The target was a bacterial Hpt (histidine phosphotransfer) domain-containing protein. The site was a largely helical face, where hydrophobic side chains and serines lay between acidic residues, and the binder was a 124-residue nanobody.

Target sequence: MSDIDLNQLPLLDEDIIIELREIMEDEFTDLLNTFLHDLPVQLAHMEAAVAQGDSNELYSAAHKLKSSCGSLGALRLAEVVRRLEQAGRDGTVADAVALLPLARDFTATTMARLQQHIA

Starting nanobody: DVQLVESGGGLVQAGGSLRLSCAASGFDFDEAFMYWGRQAPGKGREWVSGINWDGGLKAYASSVKGRFTISRDNAKNTLYLQMNNLKPEDTALYYCARIAGSYGGDRPGNPKHWGQGTQVTVSS

The two are predicted to dock like this:
């Protein structure tokens, strides 16, 4: 898989956020709030799936979150979620254990950065 | 490389319907936020509707809400716009496009992110 150091990826591709705000106007806040609400829910689903060894649920939760992250340009979170998705797809749930702390951290930092765009 | 090809435009009477298609190639369509824009004569581009990777998030400009429906088929790399109850003010060249950031050398506004368009003309 990618050997890219996750900390070398931008947290957000700000050009995506700027374009979305410009073209969506009033709908932009609703888009971000939907994503912000969904993030901790899907993180919790991934954590539970790993604890239970449930590779199908890990894949499903990671796939959904990866789609949202990619759409909003949350690059760092998207990459760790892509790796979680792959672990679920491959049935290699043990590989996901090390990724969950990163996903949790990047969820928190991504949420904080996105909140700044709502104000 | 990246190609977006629109089809399904035409001449239609007010109140009519059209279904636009956008065939995409040269990029990971199932990872892209896609949208329809339009450009009426003498005006700039206007955002019409957008849709995320899997169709779970859709958004519409206020002028088309309730009349237009965006959808996608990721197995066919195709984006759709169902346009109902068309009005003369919907007359425009309709484009599909993808949202792109600057990471990886891509940029918003790069012409390769837009198709050439399909003309929709709504007569009174």
């Amino acid at each position: 898989m990618s050997d890219i150091d996750l900390n070398q990826l931008p947290l957000l591709d700000e050009d995506i956020i700027i374009e979305l705000r410009e073209i969506m106007e009033d709908e932009f806040t609703d888009l971000l709030n939907t994503f912000l609400h969904d993030l901790p829910v899907q993180l919790a689903h991934m954590e539970a799936a790993v604890a239970q060894g449930d590779s199908n649920e890990l894949y499903s939760a990671a796939h959904k979150l990866k789609s949202s992250c990619g759409s909003l340009g949350a690059l760092r979170l998207a990459e760790v979620v892509r790796r979680l998705e792959q672990a679920g797809r491959d049935g290699t749930v043990a590989d996901a254990v090390a990724l969950l702390p990163l996903a949790r951290d990047f969820t928190a930092t991504t949420m904080a950065r996105l909140q700044q765009h709502i104000a | 490389d990246v190609q977006l090809v629109e089809s399904g435009g035409g001449l239609v009477q007010a109140g009519g319907s059209l279904r636009l298609s956008c065939a995409a190639s040269g990029f990971d369509f199932d990872e892209a936020f896609m949208y329809w824009g339009r450009q009426a004569p003498g005006k700039g581009r206007e955002w019409v509707s957008g849709i995320n990777w899997d169709g779970g998030l859709k958004a519409y400009a206020s002028s088309v809400k309730g009349r237009f429906t965006i959808s996608r088929d990721n197995a066919k790399n195709t984006l759709y716009l169902q346009m109902n109850n068309l009005k003369p003010e919907d007359t425009a060249l309709y484009y599909c496009a993808r949202i792109a950031g600057s990471y990886g050398g891509d940029r918003p506004g790069n012409p390769k992110h837009w198709g050439q368009g399909t003309q929709v003309t709504v007569s009174s």

All structures and effects of sequence changes were computed predictions, not measurements. Numbering runs sequentially along each chain and follows no antibody scheme. Each round modified the best design so far, called the parent sequence.

In the starting model, the binder's F33 in CDR1, framework W47 and I99 in CDR3 covered the target helix spanning I16 to M24. In CDR2, W53 lay against target K66 and S67, and L57 against target L31. Framework K65 formed a salt bridge with target E27, while CDR3 residues S102 and Y103 held the target loop around D13.

## Round 1: F33L

Given F33L in CDR1, the variant was expected to fall short of the parent sequence in binding. The phenylalanine had rested on target L20 and S71, and with leucine the binder could not be placed reliably. Leucine is also hydrophobic, so the ring's size or flat shape probably mattered. F33 stayed.

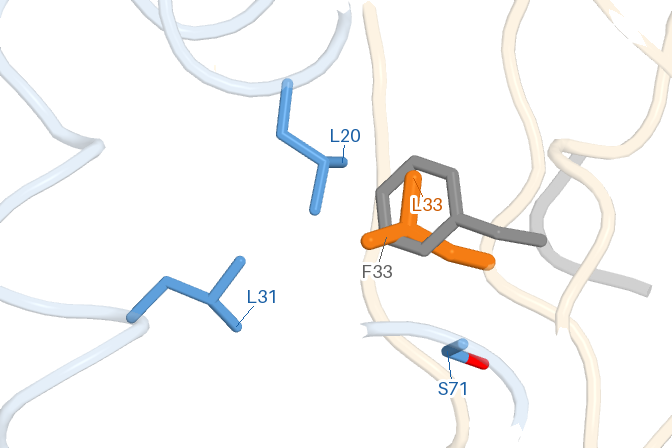
F33L near target L20, L31 and S71, with the old side chain gray, the new one orange and target residues blue. The close-ups each come from a single predicted structure, whose polar contacts are dashed; some don't hold up in repeat predictions, and the text doesn't count them.

## Round 2: W53N, G101W, S102N

Once W53N, G101W and S102N were introduced, binding was expected to decrease. W53 had covered target K66 and S67, G101 had grazed target D13 and I16, and S102 had hydrogen-bonded to target D13 and D15. No dependable pose emerged. Losing a ring from CDR2 or crowding one into CDR3 could each have been responsible, and the set was dropped.

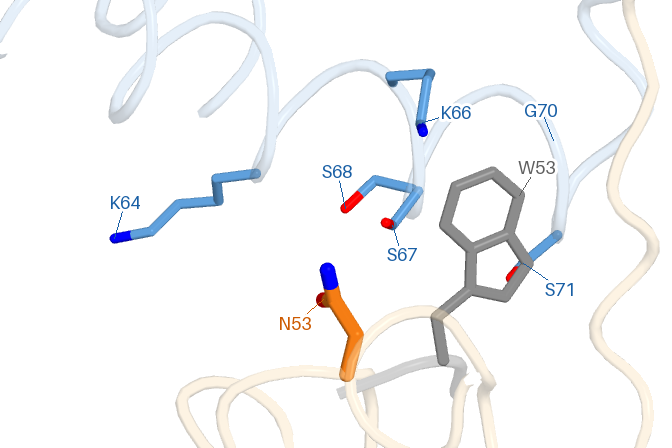
W53N beside target K66, S67 and S71.

## Round 3: L57V, G101N, Y103A

L57V, G101N and Y103A, when placed in the parent sequence, shifted predicted binding unfavorably. Alanine removed the ring that had lain on target L9, P10 and L75, valine shortened the reach toward target L31, and asparagine replaced a flexible glycine. The complex was too uncertain to separate these effects, and the starting design remained the parent.

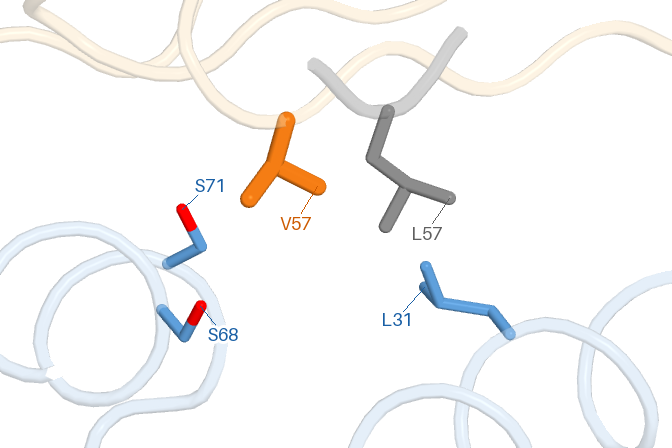
L57V with target L31, S68 and S71.

## Round 4: E31R, Y103F, K112R

For E31R, Y103F and K112R, the predicted call was better. In CDR3, K112 had made no consistent contact, whereas R112 lay against target E19 and formed a salt bridge, a pairing well suited to arginine's broad guanidinium group. F103 kept target L75 but gave up the tyrosine's packing on L9 and P10 and its backbone hydrogen bond to D13. Position 31 in CDR1 had no steady partner either way. The salt bridge was a plausible source of the gain, though it was not isolated. All three replacements were carried forward.

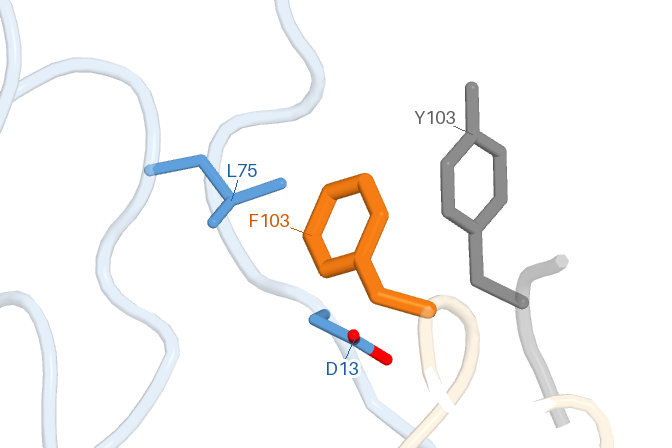
Y103F near target D13 and L75, with the old binder superimposed on the new pose.

## Round 5: Y35I, D54R, S102H

Under Y35I, D54R and S102H, predicted binding was far worse. The binder's Y35 had contacted target I23, D54 had hydrogen-bonded to target S67, and S102 to target D13 and D15. The variant found no convincing orientation and was discarded. It had lost a ring and enlarged two small polar residues, any of which might have spoiled the fit.

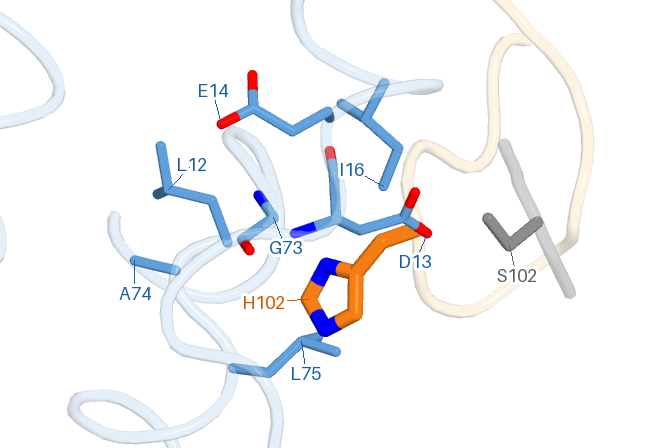
S102H near target D13, I16 and L75, with the variant overlaid on the earlier pose.

## Round 6: N52D

Given N52D in CDR2, the variant was expected to surpass the parent sequence in binding. Both side chains only brushed target S67, S68 and S71, so the contacts did not explain the gain. A carboxylate may simply have suited the nearby serine hydroxyls better than an amide. D52 joined the parent sequence.

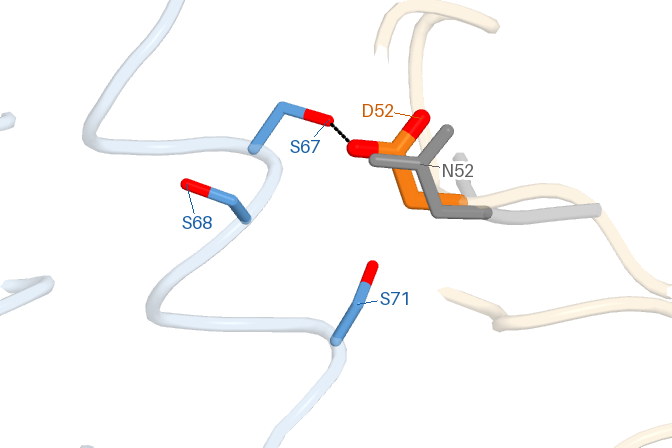
N52D beside target S67, S68 and S71.

## Round 7: D54G

Once D54G was made, binding was expected to stay about level. The binder's D54 had packed against target S67 and hydrogen-bonded to it, while glycine scarcely reached it. Those interactions apparently contributed little overall, as is common when water can satisfy the same polar groups. The parent sequence was unchanged.

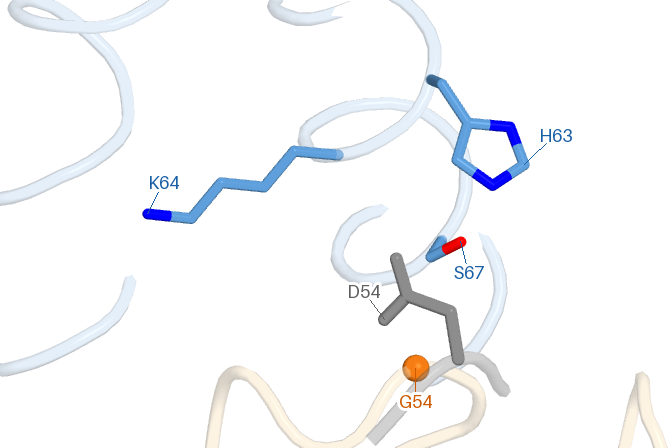
D54G with target H63, K64 and S67.

## Round 8: W53F, D54G, I99A

W53F, D54G and I99A, placed together in the parent sequence, shifted predicted binding favorably. F53 kept the packing on target G70 and S71 and the backbone hydrogen bond to S71, but lost S67 and the other bond to S71. G54 again nearly let go of target S67. I99 had pressed on target I16, E19 and L20, whereas A99 only skimmed that helix.

Elsewhere, binder F33 gained target M24, D52 gained target S71 and L57 gained target L72, while S102 and F103 released their contacts with target D13, D15 and P10. The smaller side chains may have let the nanobody settle onto the helices at the expense of the loop. Since D54G alone had been neutral, the gain probably involved W53F, I99A or both. All three were kept.

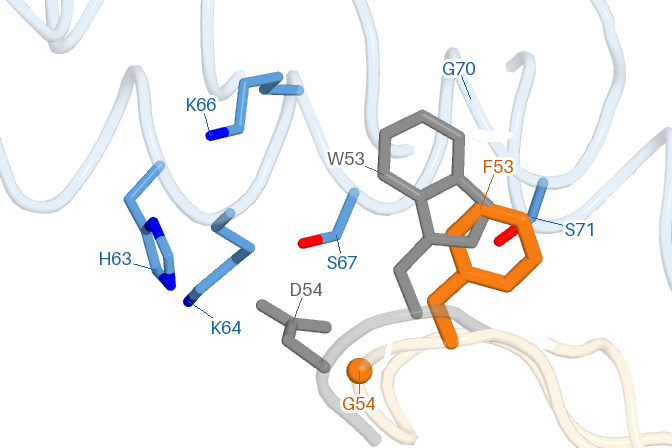
W53F and D54G near target K66, S67, G70 and S71.

## Round 9: D52N, S102V, R112K

The predicted call on D52N, S102V and R112K was far worse. In the parent, D52 sat against target S71, and R112 bridged to target E19 and E22 while leaning on I23. S102 no longer had a stable partner. With no trustworthy pose to inspect, the reversions at 52 and 112 were the likelier causes. None was retained.

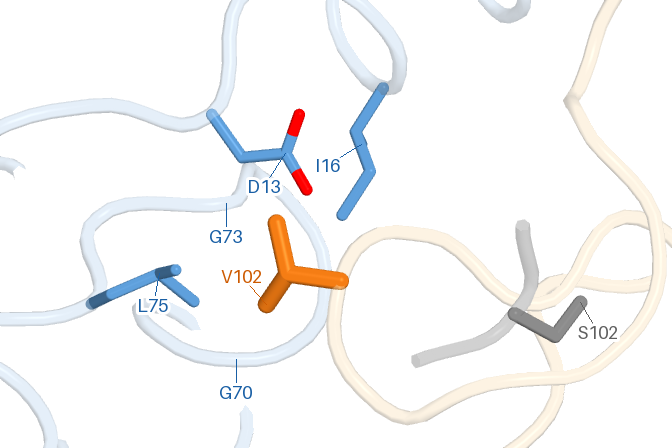
S102V near target D13, I16 and L75, with the variant superimposed on the earlier pose.

## Round 10: F33Y, Y35F, D52Q

Under F33Y, Y35F and D52Q, modelled binding was much worse, and the binder's placement became uncertain. F33 had occupied a hydrophobic patch of target L20, M24 and L31, where a hydroxyl could be costly to bury. Y35F removed a hydroxyl from the ring on target I23, and D52Q put a longer, neutral side chain by target S71. The set was rejected with no single culprit established.

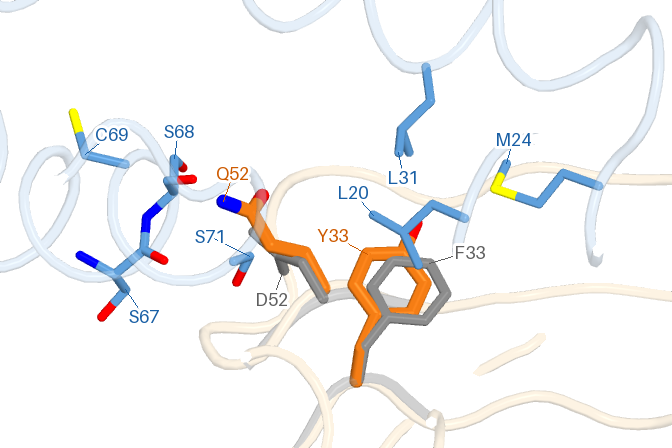
F33Y and D52Q near target L20, M24, L31 and S71, with the variant overlaid on the earlier pose.

## Round 11: D52N

Given D52N alone, the variant was expected to fall far short of the parent sequence. D52 had rested on target S71, and the nearly identical shape of asparagine did not sustain a reliable pose. Together with round 6, this pointed to aspartate's charge or hydrogen-bond acceptors. The reversion could also have sufficed to explain round 9. D52 stayed.

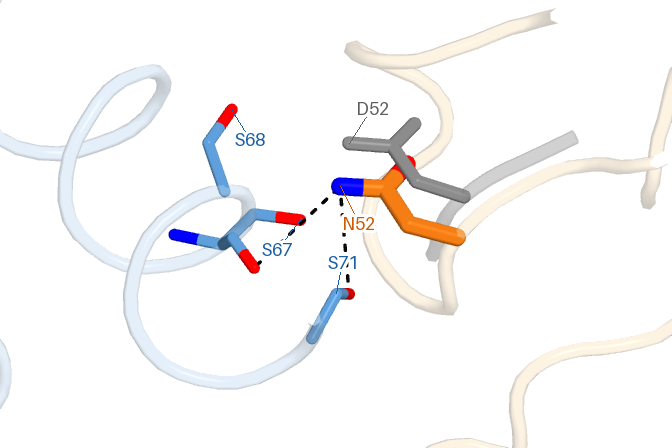
D52N with target S67, S68 and S71.

## Round 12: A99N, F103Y, P108S

Once A99N, F103Y and P108S entered CDR3, binding was expected to decrease sharply. N99 packed against target E19, which alanine had only grazed. F103 had lightly touched target D13 and I16, but Y103 lay on target G70 and A78. Position 108 remained without a steady contact. Binder D52 gained a hydrogen bond to target S68, while R112 lost its salt bridge to target E22. The added contacts apparently came with a poorer overall arrangement, and the parent stood.

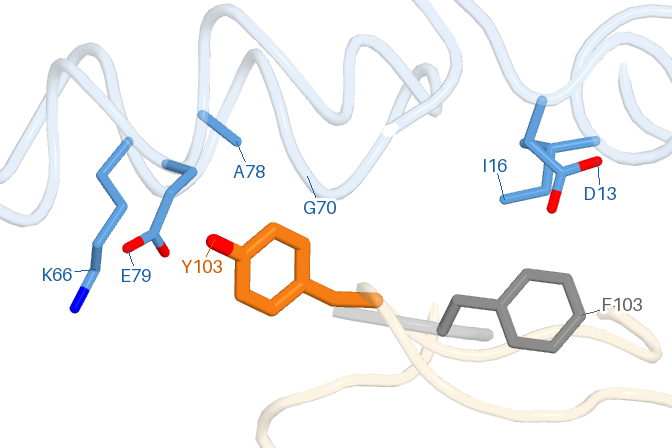
F103Y among target D13, I16, G70 and A78.

## Round 13: L57K, K58L, A100H

L57K, K58L and A100H, when placed in the parent sequence, shifted predicted binding strongly for the worse. L57 had nestled among target L31, T34, F35, S68 and L72, a mostly nonpolar setting likely to resist lysine's charge. K58 had only glanced off target L31, and A100 had packed on target E19 with a backbone hydrogen bond that a bulky histidine might disturb. No credible pose remained, and the set was dropped.

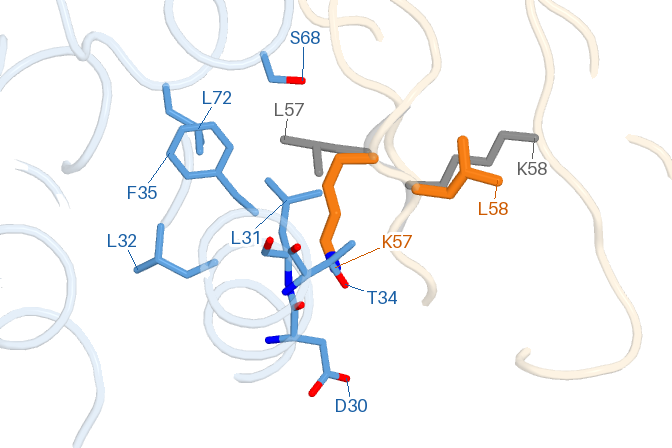
L57K and K58L near target L31, T34, F35 and L72, with the variant laid over the earlier pose.

## Round 14: F53L, K58T, P108S

For F53L, K58T and P108S, the prediction was far worse. L53 preserved phenylalanine's contacts with target G70 and S71, T58 stayed marginal to target L31, and position 108 again had no steady partner. However, binder F33, D52 and L57 lost target M24, S71 and L72 respectively, exactly the contacts gained in round 8. The ring at 53 may have helped seat its neighbors, although it was not tested alone. The parent was retained.

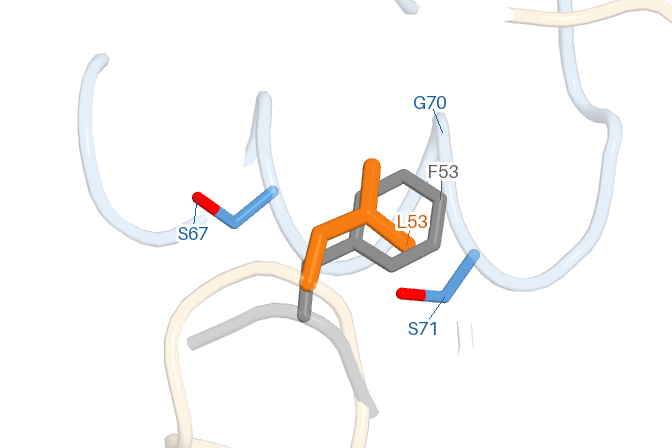
F53L beside target S67, G70 and S71.

## Round 15: Y35F, D52S, A99G

Under Y35F, D52S and A99G, expected binding was far worse, with no well-defined complex. Losing the carboxylate beside target S71 was the leading suspect, given round 11. Trimming Y35 on target I23, or A99 near target E19, L20 and I23, might have added to the cost. Nothing was carried forward.

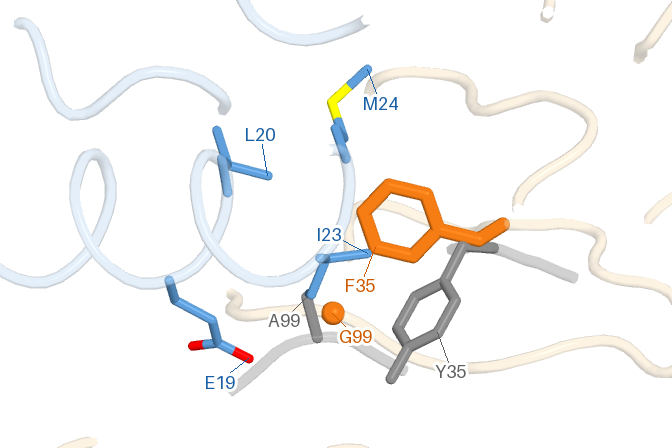
Y35F and A99G with target E19, L20, I23 and M24.

## Round 16: F53L, A99I, F103Y

Given F53L, A99I and F103Y, the variant was expected to bind far less well than the parent sequence. L53 held target G70 and S71, and CDR3 recovered much of its original grip: I99 on target I16, E19 and L20, Y103 on target P10, D13 and L75, and S102 bonded to target D13 and D15. In exchange, F33 lost target M24, L57 lost target L72, and A100 lost its backbone hydrogen bond to target E19. Holding the loop seemed a poor substitute for close seating on the helices, and the variant was set aside.

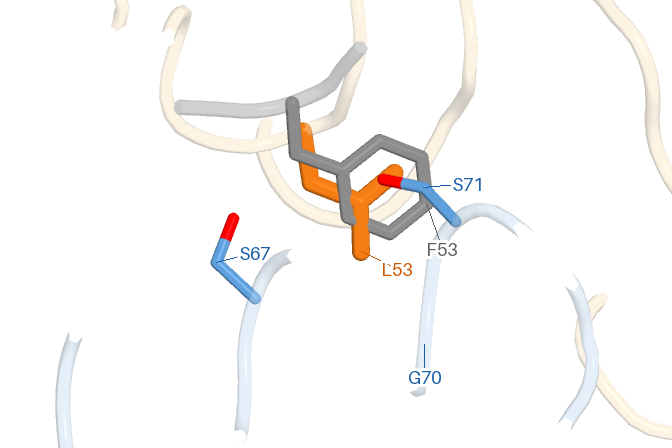
F53L with target S67, G70 and S71.

## Round 17: F53L, G54S, G101D

Once F53L, G54S and G101D were made, binding was expected to drop steeply. L53 left target G70 and S71 for S67, forfeiting the backbone hydrogen bond. S54 and D101, like the glycines before them, hardly touched the target. Binder D52 traded its packing on target S71 for a hydrogen bond to S68, and F33 and L57 again lost target M24 and L72. Every variant with L53 shared those last two losses, though replacing glycines could also have constrained the loops. The parent was kept.

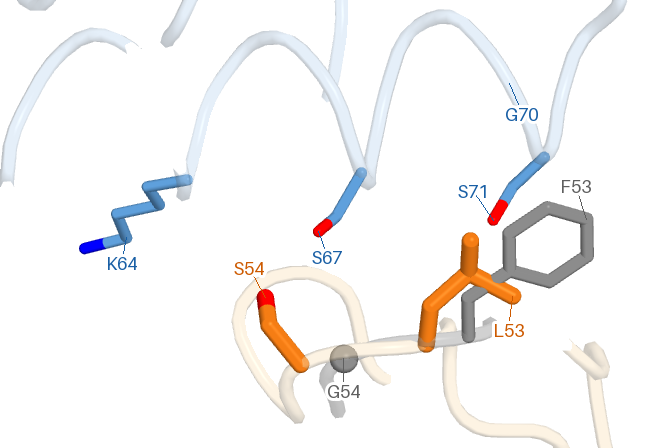
F53L and G54S near target K64, S67, G70 and S71.

## The final design

The best design came from round 8 and carried E31R, N52D, W53F, D54G, I99A, Y103F and K112R. It was predicted to bind far better than the starting nanobody, with moderate confidence in the modelled interface.

Final nanobody: DVQLVESGGGLVQAGGSLRLSCAASGFDFDRAFMYWGRQAPGKGREWVSGIDFGGGLKAYASSVKGRFTISRDNAKNTLYLQMNNLKPEDTALYYCARAAGSFGGDRPGNPRHWGQGTQVTVSS

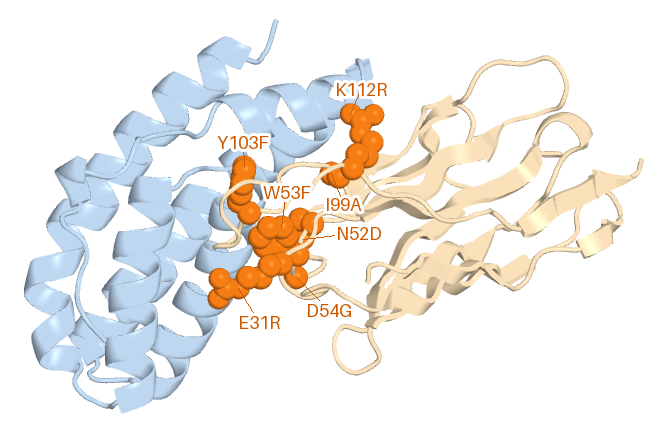
The final complex, with the target pale blue, the binder pale orange and side chains that differ from the start as orange spheres.

## What the target wanted

The predictions favored a binder seated on the target's helices. The hydrophobic center used phenylalanine at binder position 33 against target L20, M24 and L31, and leucine at 57 among target L31, F35 and L72, with the binder's Y35 and W47 covering target I23. Beside target S71, aspartate at 52 was the best-supported preference, accompanied by phenylalanine at 53, while 54 tolerated glycine. At the acidic rim, binder R112 paired with target E19 and E22, K65 paired with target D30, and A100 made a backbone hydrogen bond to target E19. A small alanine at 99 accompanied this fit.

Single replacements argued against leucine at 33 and asparagine at 52. Less directly, combined replacements argued against tyrosine at 33, leucine at 53, a shorter or charged residue at 57, and rebuilding the CDR3 grip on the target's D13 loop at the cost of packing on M24 and L72.